The target was an ASCH domain-containing protein from Segatella, and the sequence used may represent just one of its domains. The binder was a 112-residue nanobody, numbered sequentially along its chain rather than by an antibody scheme.

Target sequence: MITVEDIQIKVYQLLKEKLKAVKLTGSVGYTRHDFTKEDVIILSKGSEGSSDLCAGSIVVNIHVPDIKRKKKDGSILYDINFPRLMEIRTATIEALNSYYNAEEGYNWVISHLDPATKEQDKDEHFFPVYLEIYIRHNK

Starting nanobody: EVQLVESGGGLVQAGGSLRLSCVASGIITDSNALAWYRQPPGNERDWVATIWLKESYYADSVKGRFTVSRDNAKNTLYLQMNSLEPEDTATYYCWDFLRKIWGQGTLVTVSS

Structure prediction before any mutation:
């Protein structure tokens, strides 16, 4: 029986391959070690089904450091790097668009996209990309 | 082919206001990420603001002074610029992230 963790591995594999061309300064993975780098992080929210069709979700967070700018008065600005966020987002959506696996009995869709969010205690913004996971159990 | 055309630029005193428009020749929806960029004389083109879905994003240098908005029925993107400073002097461009097209630009000059 396929699990959300099995599906998460597939998401990782697709992103690792398809995001090579965008040349992240960090990595595709599950955890972050250097918050000054660009990372694409995969989080599983689990499955809570009680029927023949299970629903679960995976969130892919695209993290991009802010642009540091020094003003003439010596003060520092941290601007959202919106162009870079959108570049990585576009490649991520292309990599994950509407996947279906008939043999293993699962699919996912991108359920929604939220706006970029400032990380509270870091000089970065991130984009979340939400996947809704559907698993067919026995029938 | 979709084109973007900016207008509303001009000469304004420091502390003044201007409203820029960018009219698209094709349909825009909330799903189009539309942006304003600016290119100060002799410098690179810098991102200013983006409107996407129902959210607006701003470079810190313009936050609180500039407001991006759109009217999808008119296929138009706007930039309301208040409390203008001489460092806001630039050619302002609109950009469509989906179509990867630029407008021709409109010049804004802010005098002391």
């Amino acid at each position: 029986m396929i699990t959300v963790e099995d599906i998460q591995i597939k998401v990782y594999q697709l992103l690792k391959e398809k995001l090579k061309a965008v040349k992240l300064t960090g990595s595709v993975g599950y955890t972050r070690h250097d918050f000054t780098k660009e990372d694409v992080i995969i989080l599983s929210k689990g499955s809570e089904g009680s029927s023949d069709l299970c629903a679960g979700s995976i969130v892919v967070n695209i993290h991009v450091p802010d642009i540091k700018r020094k003003k003439k008065d010596g003060s520092i600005l941290y601007d959202i790097n919106f162009p870079r966020l959108m570049e990585i987002r576009t490649a991520t959506i292309e990599a994950l668009n509407s996947y279906y696996n008939a043999e293993e009995g699962y699919n996912w869709v991108i359920s929604h996209l939220d706006p970029a969010t400032k990380e509270q205690d870091k000089d970065e913004h991130f984009f979340p990309v939400y996947l809704e996971i559907y698993i067919r159990h026995n029938k | 082919e979709v084109q973007l055309v900016e207008s509303g630029g001009g000469l304004v005193q420091a502390g003044g206001s201007l409203r820029l428009s960018c009219v698209a020749s094709g349909i825009i929806t909330d799903s189009n990420a539309l942006a304003w960029y600016r290119q100060p004389p002799g410098n690179e083109r810098d991102w200013v603001a983006t409107i996407w879905l129902k959210e607006s994003y701003y470079a810190d240098s313009v936050k609180g002074r500039f407001t991006v908005s759109r009217d999808n029925a008119k296929n138009t993107l706007y930039l309301q610029m208040n409390s203008l400073e001489p460092e806001d002097t630039a050619t302002y461009y609109c950009w469509d992230f989906l179509r990867k097209i630029w407008g021709q630009g409109t010049l804004v000059t802010v005098s002391s």

The site on the target comprised helical residues F82, P83, M86, R89 and T90, strand residues R69, L77, D79 and F127, and loop residues K72, I80 and L113 to A116. Nothing here was measured, as every structure was computed and every judgement of binding was inferred from those structures. Each variant was built on the baseline, meaning the best design up to that point, and compared with it.

The starting nanobody could not be placed on the target with confidence, so its residues had no known partners. The first variant combined Y58S in CDR2 with F97E in CDR3. Given these mutations, the binder was predicted to bind worse. It still lacked a reliable pose, leaving no contacts to explain the decline.

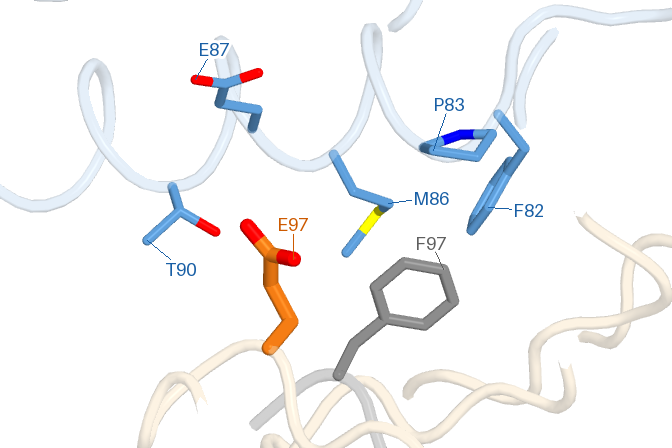
F97E is shown near target F82, P83 and M86, with the old side chain gray, the new one orange and target residues blue. These views use one predicted model apiece and draw its polar contacts as dashes; some don't hold up in repeat predictions, and the text doesn't count them.

The next variant paired Y57R in CDR2 with F97L, again replacing two aromatic residues. With these, predicted binding weakened. No dependable pose emerged, and the two effects could not be separated.

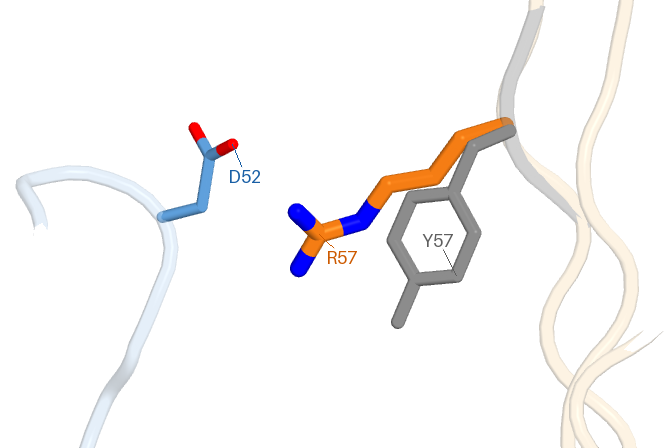
Y57R is shown near target D52, with the old binder laid onto the new pose.

Y57L and F97V put aliphatic side chains at the same two positions. The modelled hold on the target loosened. The placement remained uncertain, and the starting sequence stayed the baseline.

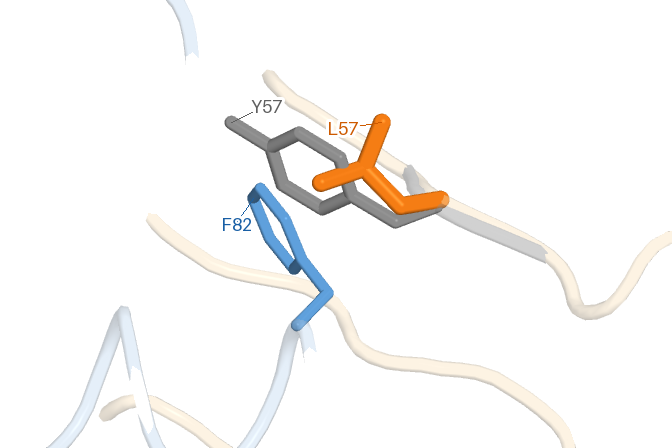
Y57L is shown near target F82, with the old binder laid onto the new pose.

W52Y exchanged a CDR2 tryptophan, also without assignable contacts, for a smaller ring bearing a hydroxyl. Per the model, it probably enhanced recognition greatly, and it was carried forward. A confident pose appeared, in which Y52 lay against target F82, R89, P115 and F127 and hydrogen-bonded to R89. Tyrosine plausibly suited this spot by offering a ring to the nonpolar residues and a polar tip to the arginine.

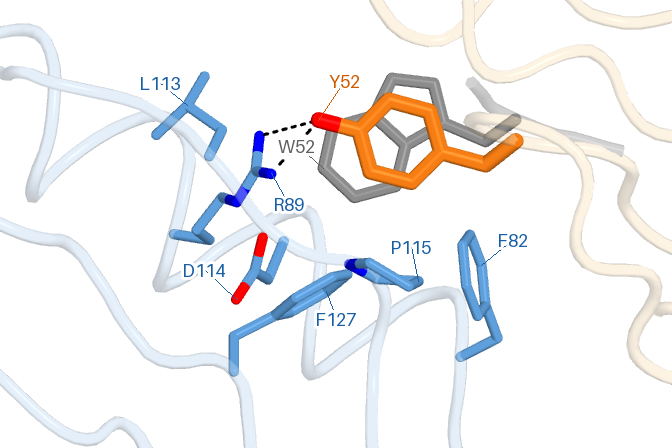
W52Y is shown among target F82, R89, P115 and F127.

Y52F removed that hydroxyl, while Y57I replaced a tyrosine that touched target I80, F82 and A116 and hydrogen-bonded to the A116 backbone. On evaluation, the pair hurt predicted binding severely. The pose became unreliable, perhaps because two hydrogen bonds were removed at once, although neither mutation could be blamed alone.

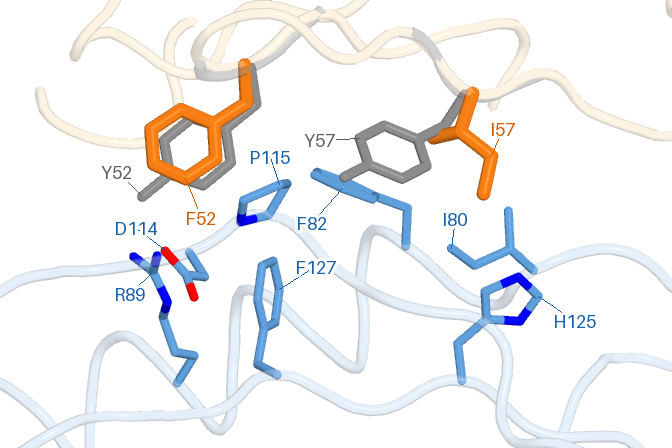
Y52F and Y57I are shown near target I80, F82, R89 and F127, with the variant laid onto the earlier pose.

L53F and F97W enlarged two binder residues, of which L53 had rested on target D114 and P115, and F97 on the helical F82, P83 and M86. Per the model, they probably lowered affinity sharply. No confident pose survived, suggesting that one or both positions had little room for extra bulk.

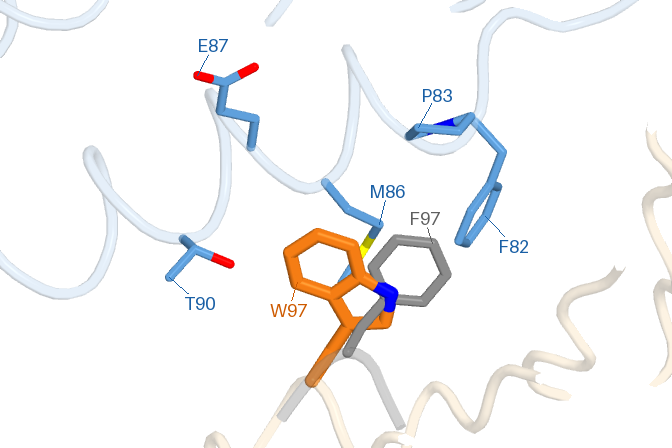
F97W is shown beside target F82, P83 and M86.

F97W was then combined with L53I, which kept the size of the leucine facing D114 and P115. So altered, the binder was expected to bind worse. I53 preserved both contacts and W97 retained P83 and M86, but neither W97 nor binder Y52 still touched F82. Since this variant kept a pose and differed from the previous one only at position 53, isoleucine appeared to fit there more easily than phenylalanine.

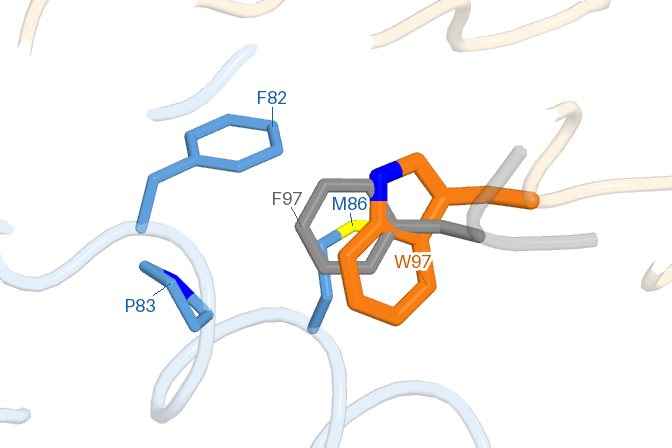
F97W, here accompanied by L53I, is shown with target F82, P83 and M86.

Y57P and F97N removed the two rings that met target F82 from CDR2 and CDR3, respectively. With them, computed binding weakened greatly. The binder could no longer be placed reliably. Proline cannot reproduce the hydrogen bond to A116, and asparagine offers little to a nonpolar helix face, so either may have contributed.

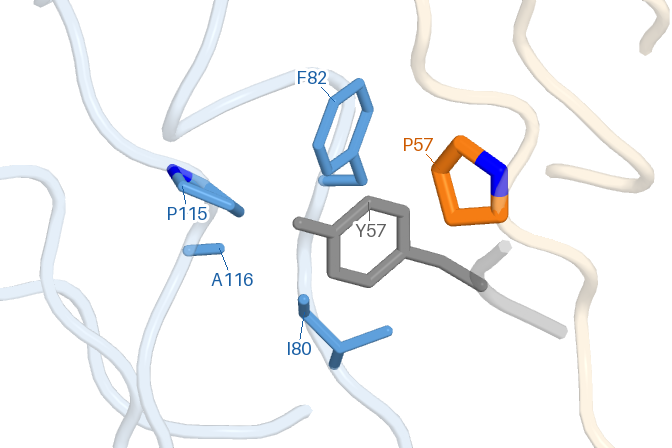
Y57P is shown near target I80, F82 and A116.

L53F and E55L altered two CDR2 residues that lay on target P115, with L53 also reaching D114. The predicted hold loosened greatly. L55 still touched P115, but F53 made no stable contact, and binder Y52 lost F82. This again suggested that a ring at position 53 fitted the target loop poorly, though E55L may have shared the cost.

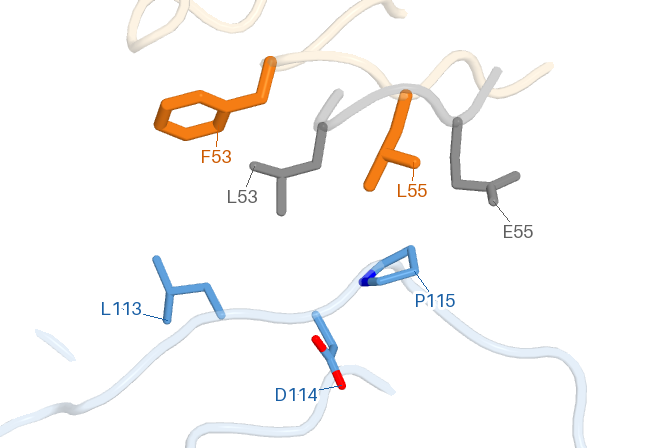
L53F and E55L are shown beside target L113, D114 and P115.

Y52W and Y57F restored the original tryptophan and removed the hydroxyl at position 57, affecting the residues hydrogen-bonded to target R89 and A116. Per the model, they probably impaired recognition severely. No trustworthy pose remained, which hinted that aromatic character alone was insufficient at one or both positions.

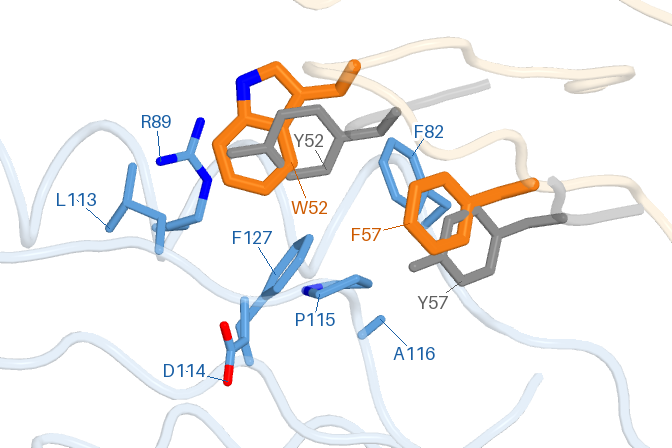
Y52W and Y57F are shown near target F82, R89, A116 and F127.

Y52D replaced the ring between target F82, P115 and F127 with a short acid, in principle a partner for R89. Evaluated alone, it hurt predicted binding badly. The confident pose vanished, so a complementary charge apparently could not substitute for the reach and packing of tyrosine.

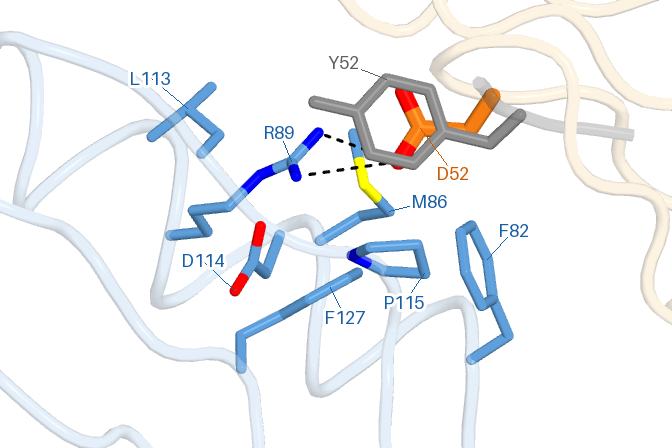
Y52D is shown among target F82, R89, P115 and F127.

L53K and F97Y added polar groups to the residues facing the D114–P115 loop and the target helix, respectively. Per the model, they probably lowered affinity. K53 kept P115 and hydrogen-bonded to the L113 backbone but did not engage D114. Y97 retained F82 and M86 while losing P83, and binder Y52 lost F82. The new bond seemingly did not repay the lost packing.

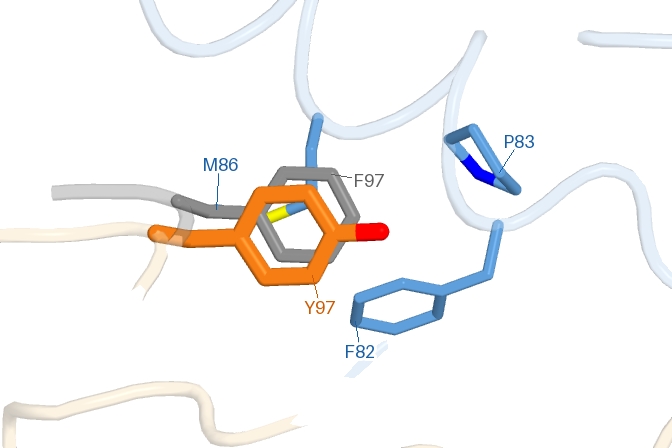
F97Y is shown beside target F82, P83 and M86.

L53R placed a positive charge where leucine had touched the acidic D114 and its neighbor P115. Given this mutation, the binder was predicted to bind far worse. Its pose became uncertain. Lysine had not paired with D114 either, so the position seemed to favor a compact shape over an opposite charge.

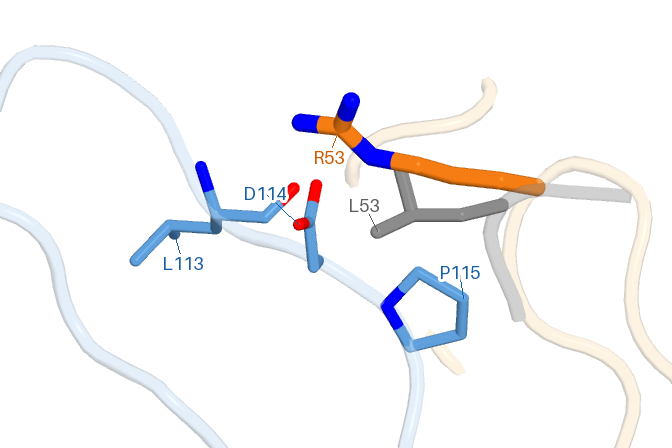
L53R is shown near target L113, D114 and P115, with the variant laid onto the earlier pose.

F97E, now tested alone, substituted an acid for the ring on target F82, P83 and M86. With it, modelled binding weakened drastically. No reliable pose was found, probably because a carboxylate is costly to bury against nonpolar side chains and cannot replace the ring's packing.

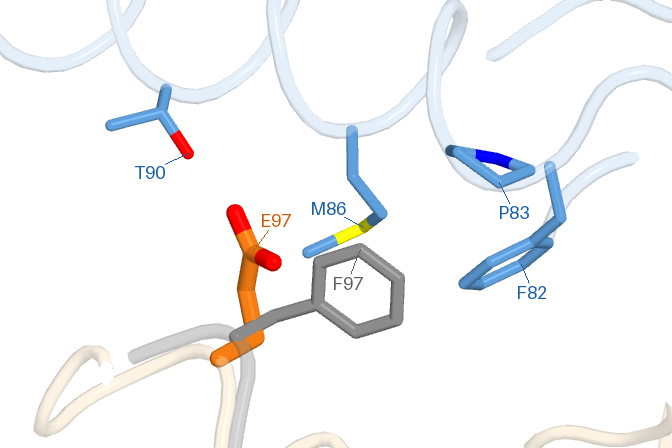
F97E is shown near target F82, P83, M86 and T90.

K54R in CDR2 and L98N in CDR3 changed two residues that had no steady contact with the target. With them, the predicted hold tightened, and both entered the baseline. Neither new residue touched the target consistently, so the contacts did not explain the gain, nor show which mutation produced it.

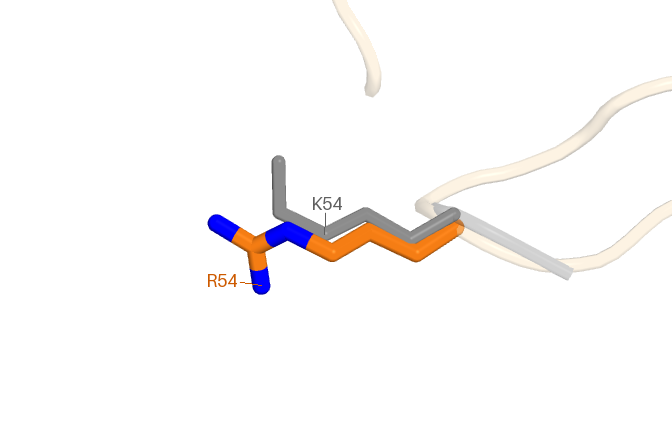
K54R is shown with no target residue close enough to be drawn.

Y52H and F97L shrank the side chains that bound target R89 and covered the helix face, respectively. Per the model, they probably impaired recognition greatly. H52 retained F82 and F127 but lost R89 and P115, and L97 kept only F82. In the binder framework, W47 left F82 and P83 for D79, while D60 stopped packing against D79. The smaller residues apparently let the interface shift.

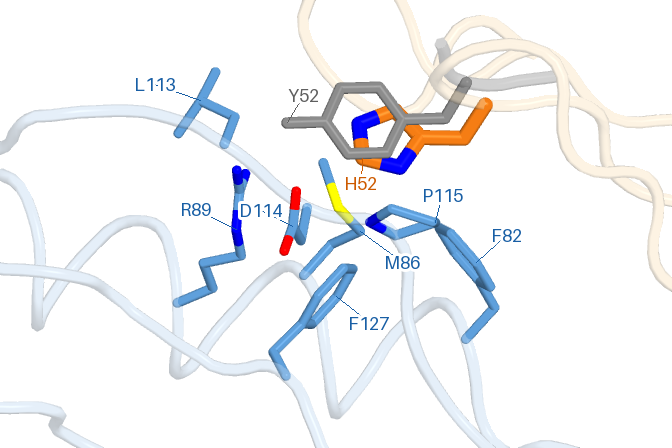
Y52H is shown among target F82, R89, P115 and F127.

Y52W alone then reverted the tyrosine that touched target F82, R89, P115 and F127. On evaluation, it hurt predicted binding greatly. W52 lay against R89, L113 and F127, but without the hydrogen bond or the contacts to F82 and P115. Binder L53 also moved from D114 and P115 to L113, suggesting that the larger ring pushed CDR2 out of register.

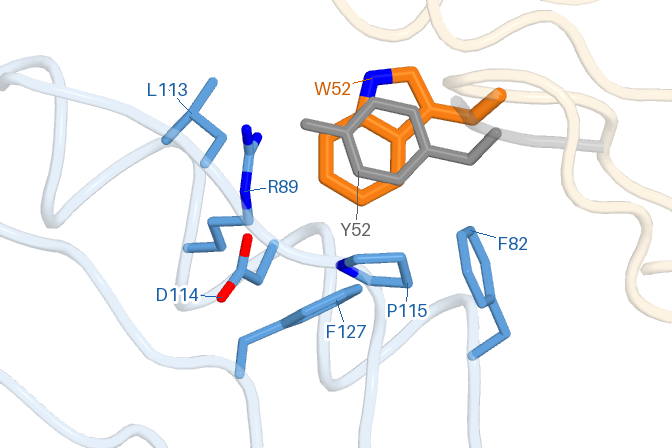
Y52W is shown among target F82, R89, L113 and F127.

E55V and A59V introduced valines where binder E55 had rested on target P115 and binder A59 had grazed D79. Per the model, they probably boosted affinity, and both were retained. V55 kept P115, and V59 lightly brushed R69 and D79, while binder D60 lost its packing on D79 and binder K63 lost its salt bridge to the same residue. Replacing an acid near target D114 with a nonpolar partner for proline may have helped, but neither mutation was tested alone.

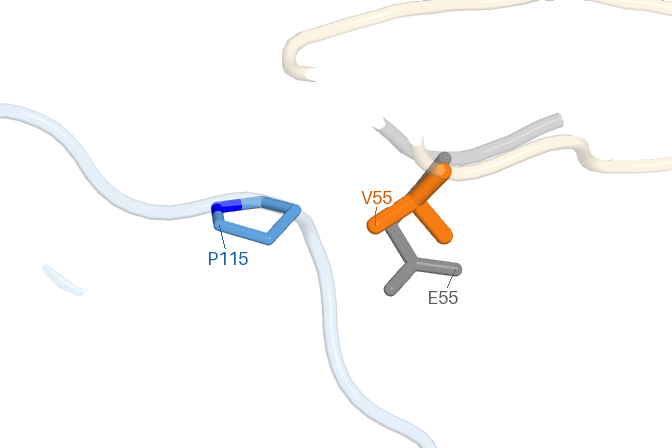
E55V is shown beside target P115.

This variant was the best overall, carrying W52Y, K54R, E55V, A59V and L98N. It had a confident modelled interface and was predicted to bind far better than the starting nanobody.

Final nanobody: EVQLVESGGGLVQAGGSLRLSCVASGIITDSNALAWYRQPPGNERDWVATIYLRVSYYVDSVKGRFTVSRDNAKNTLYLQMNSLEPEDTATYYCWDFNRKIWGQGTLVTVSS

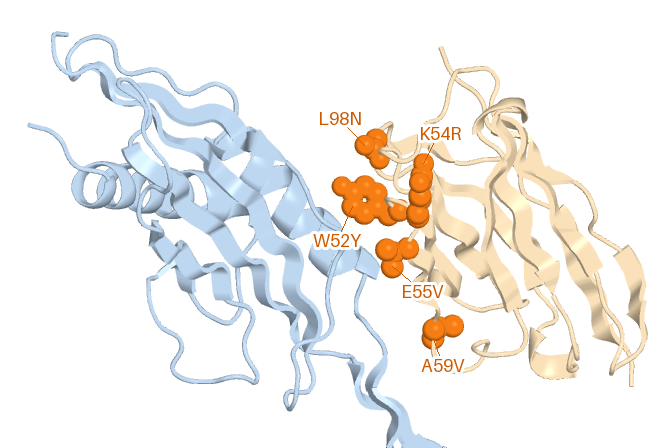
The final complex is shown with the target pale blue, the binder pale orange and the side chains that differ from the start as orange spheres.

Taken together, the predictions favored a binder that surrounded target F82 with aromatic side chains and anchored them with hydrogen bonds. The clearest preference was for tyrosine at binder position 52, bonded to R89 and packed against P115 and F127. Phenylalanine at 97 covered F82, P83 and M86, supported by binder W47, T50 and A33. Tyrosine at 57 joined I80 and F82 to the A116 backbone, although it was never mutated alone. Along the D114–P115 loop, the favored residues were compact and aliphatic, with leucine at 53 and, less certainly, valine at 55.

The predictions disfavored tryptophan at 52, acids at 52 or 97, and arginine at 53. Variants with phenylalanine at 53 or another ring at 97 also fared worse, though always with a second mutation present. In general, preserving close nonpolar packing served the modelled interface better than adding bulk or placing a charge opposite R89 or D114.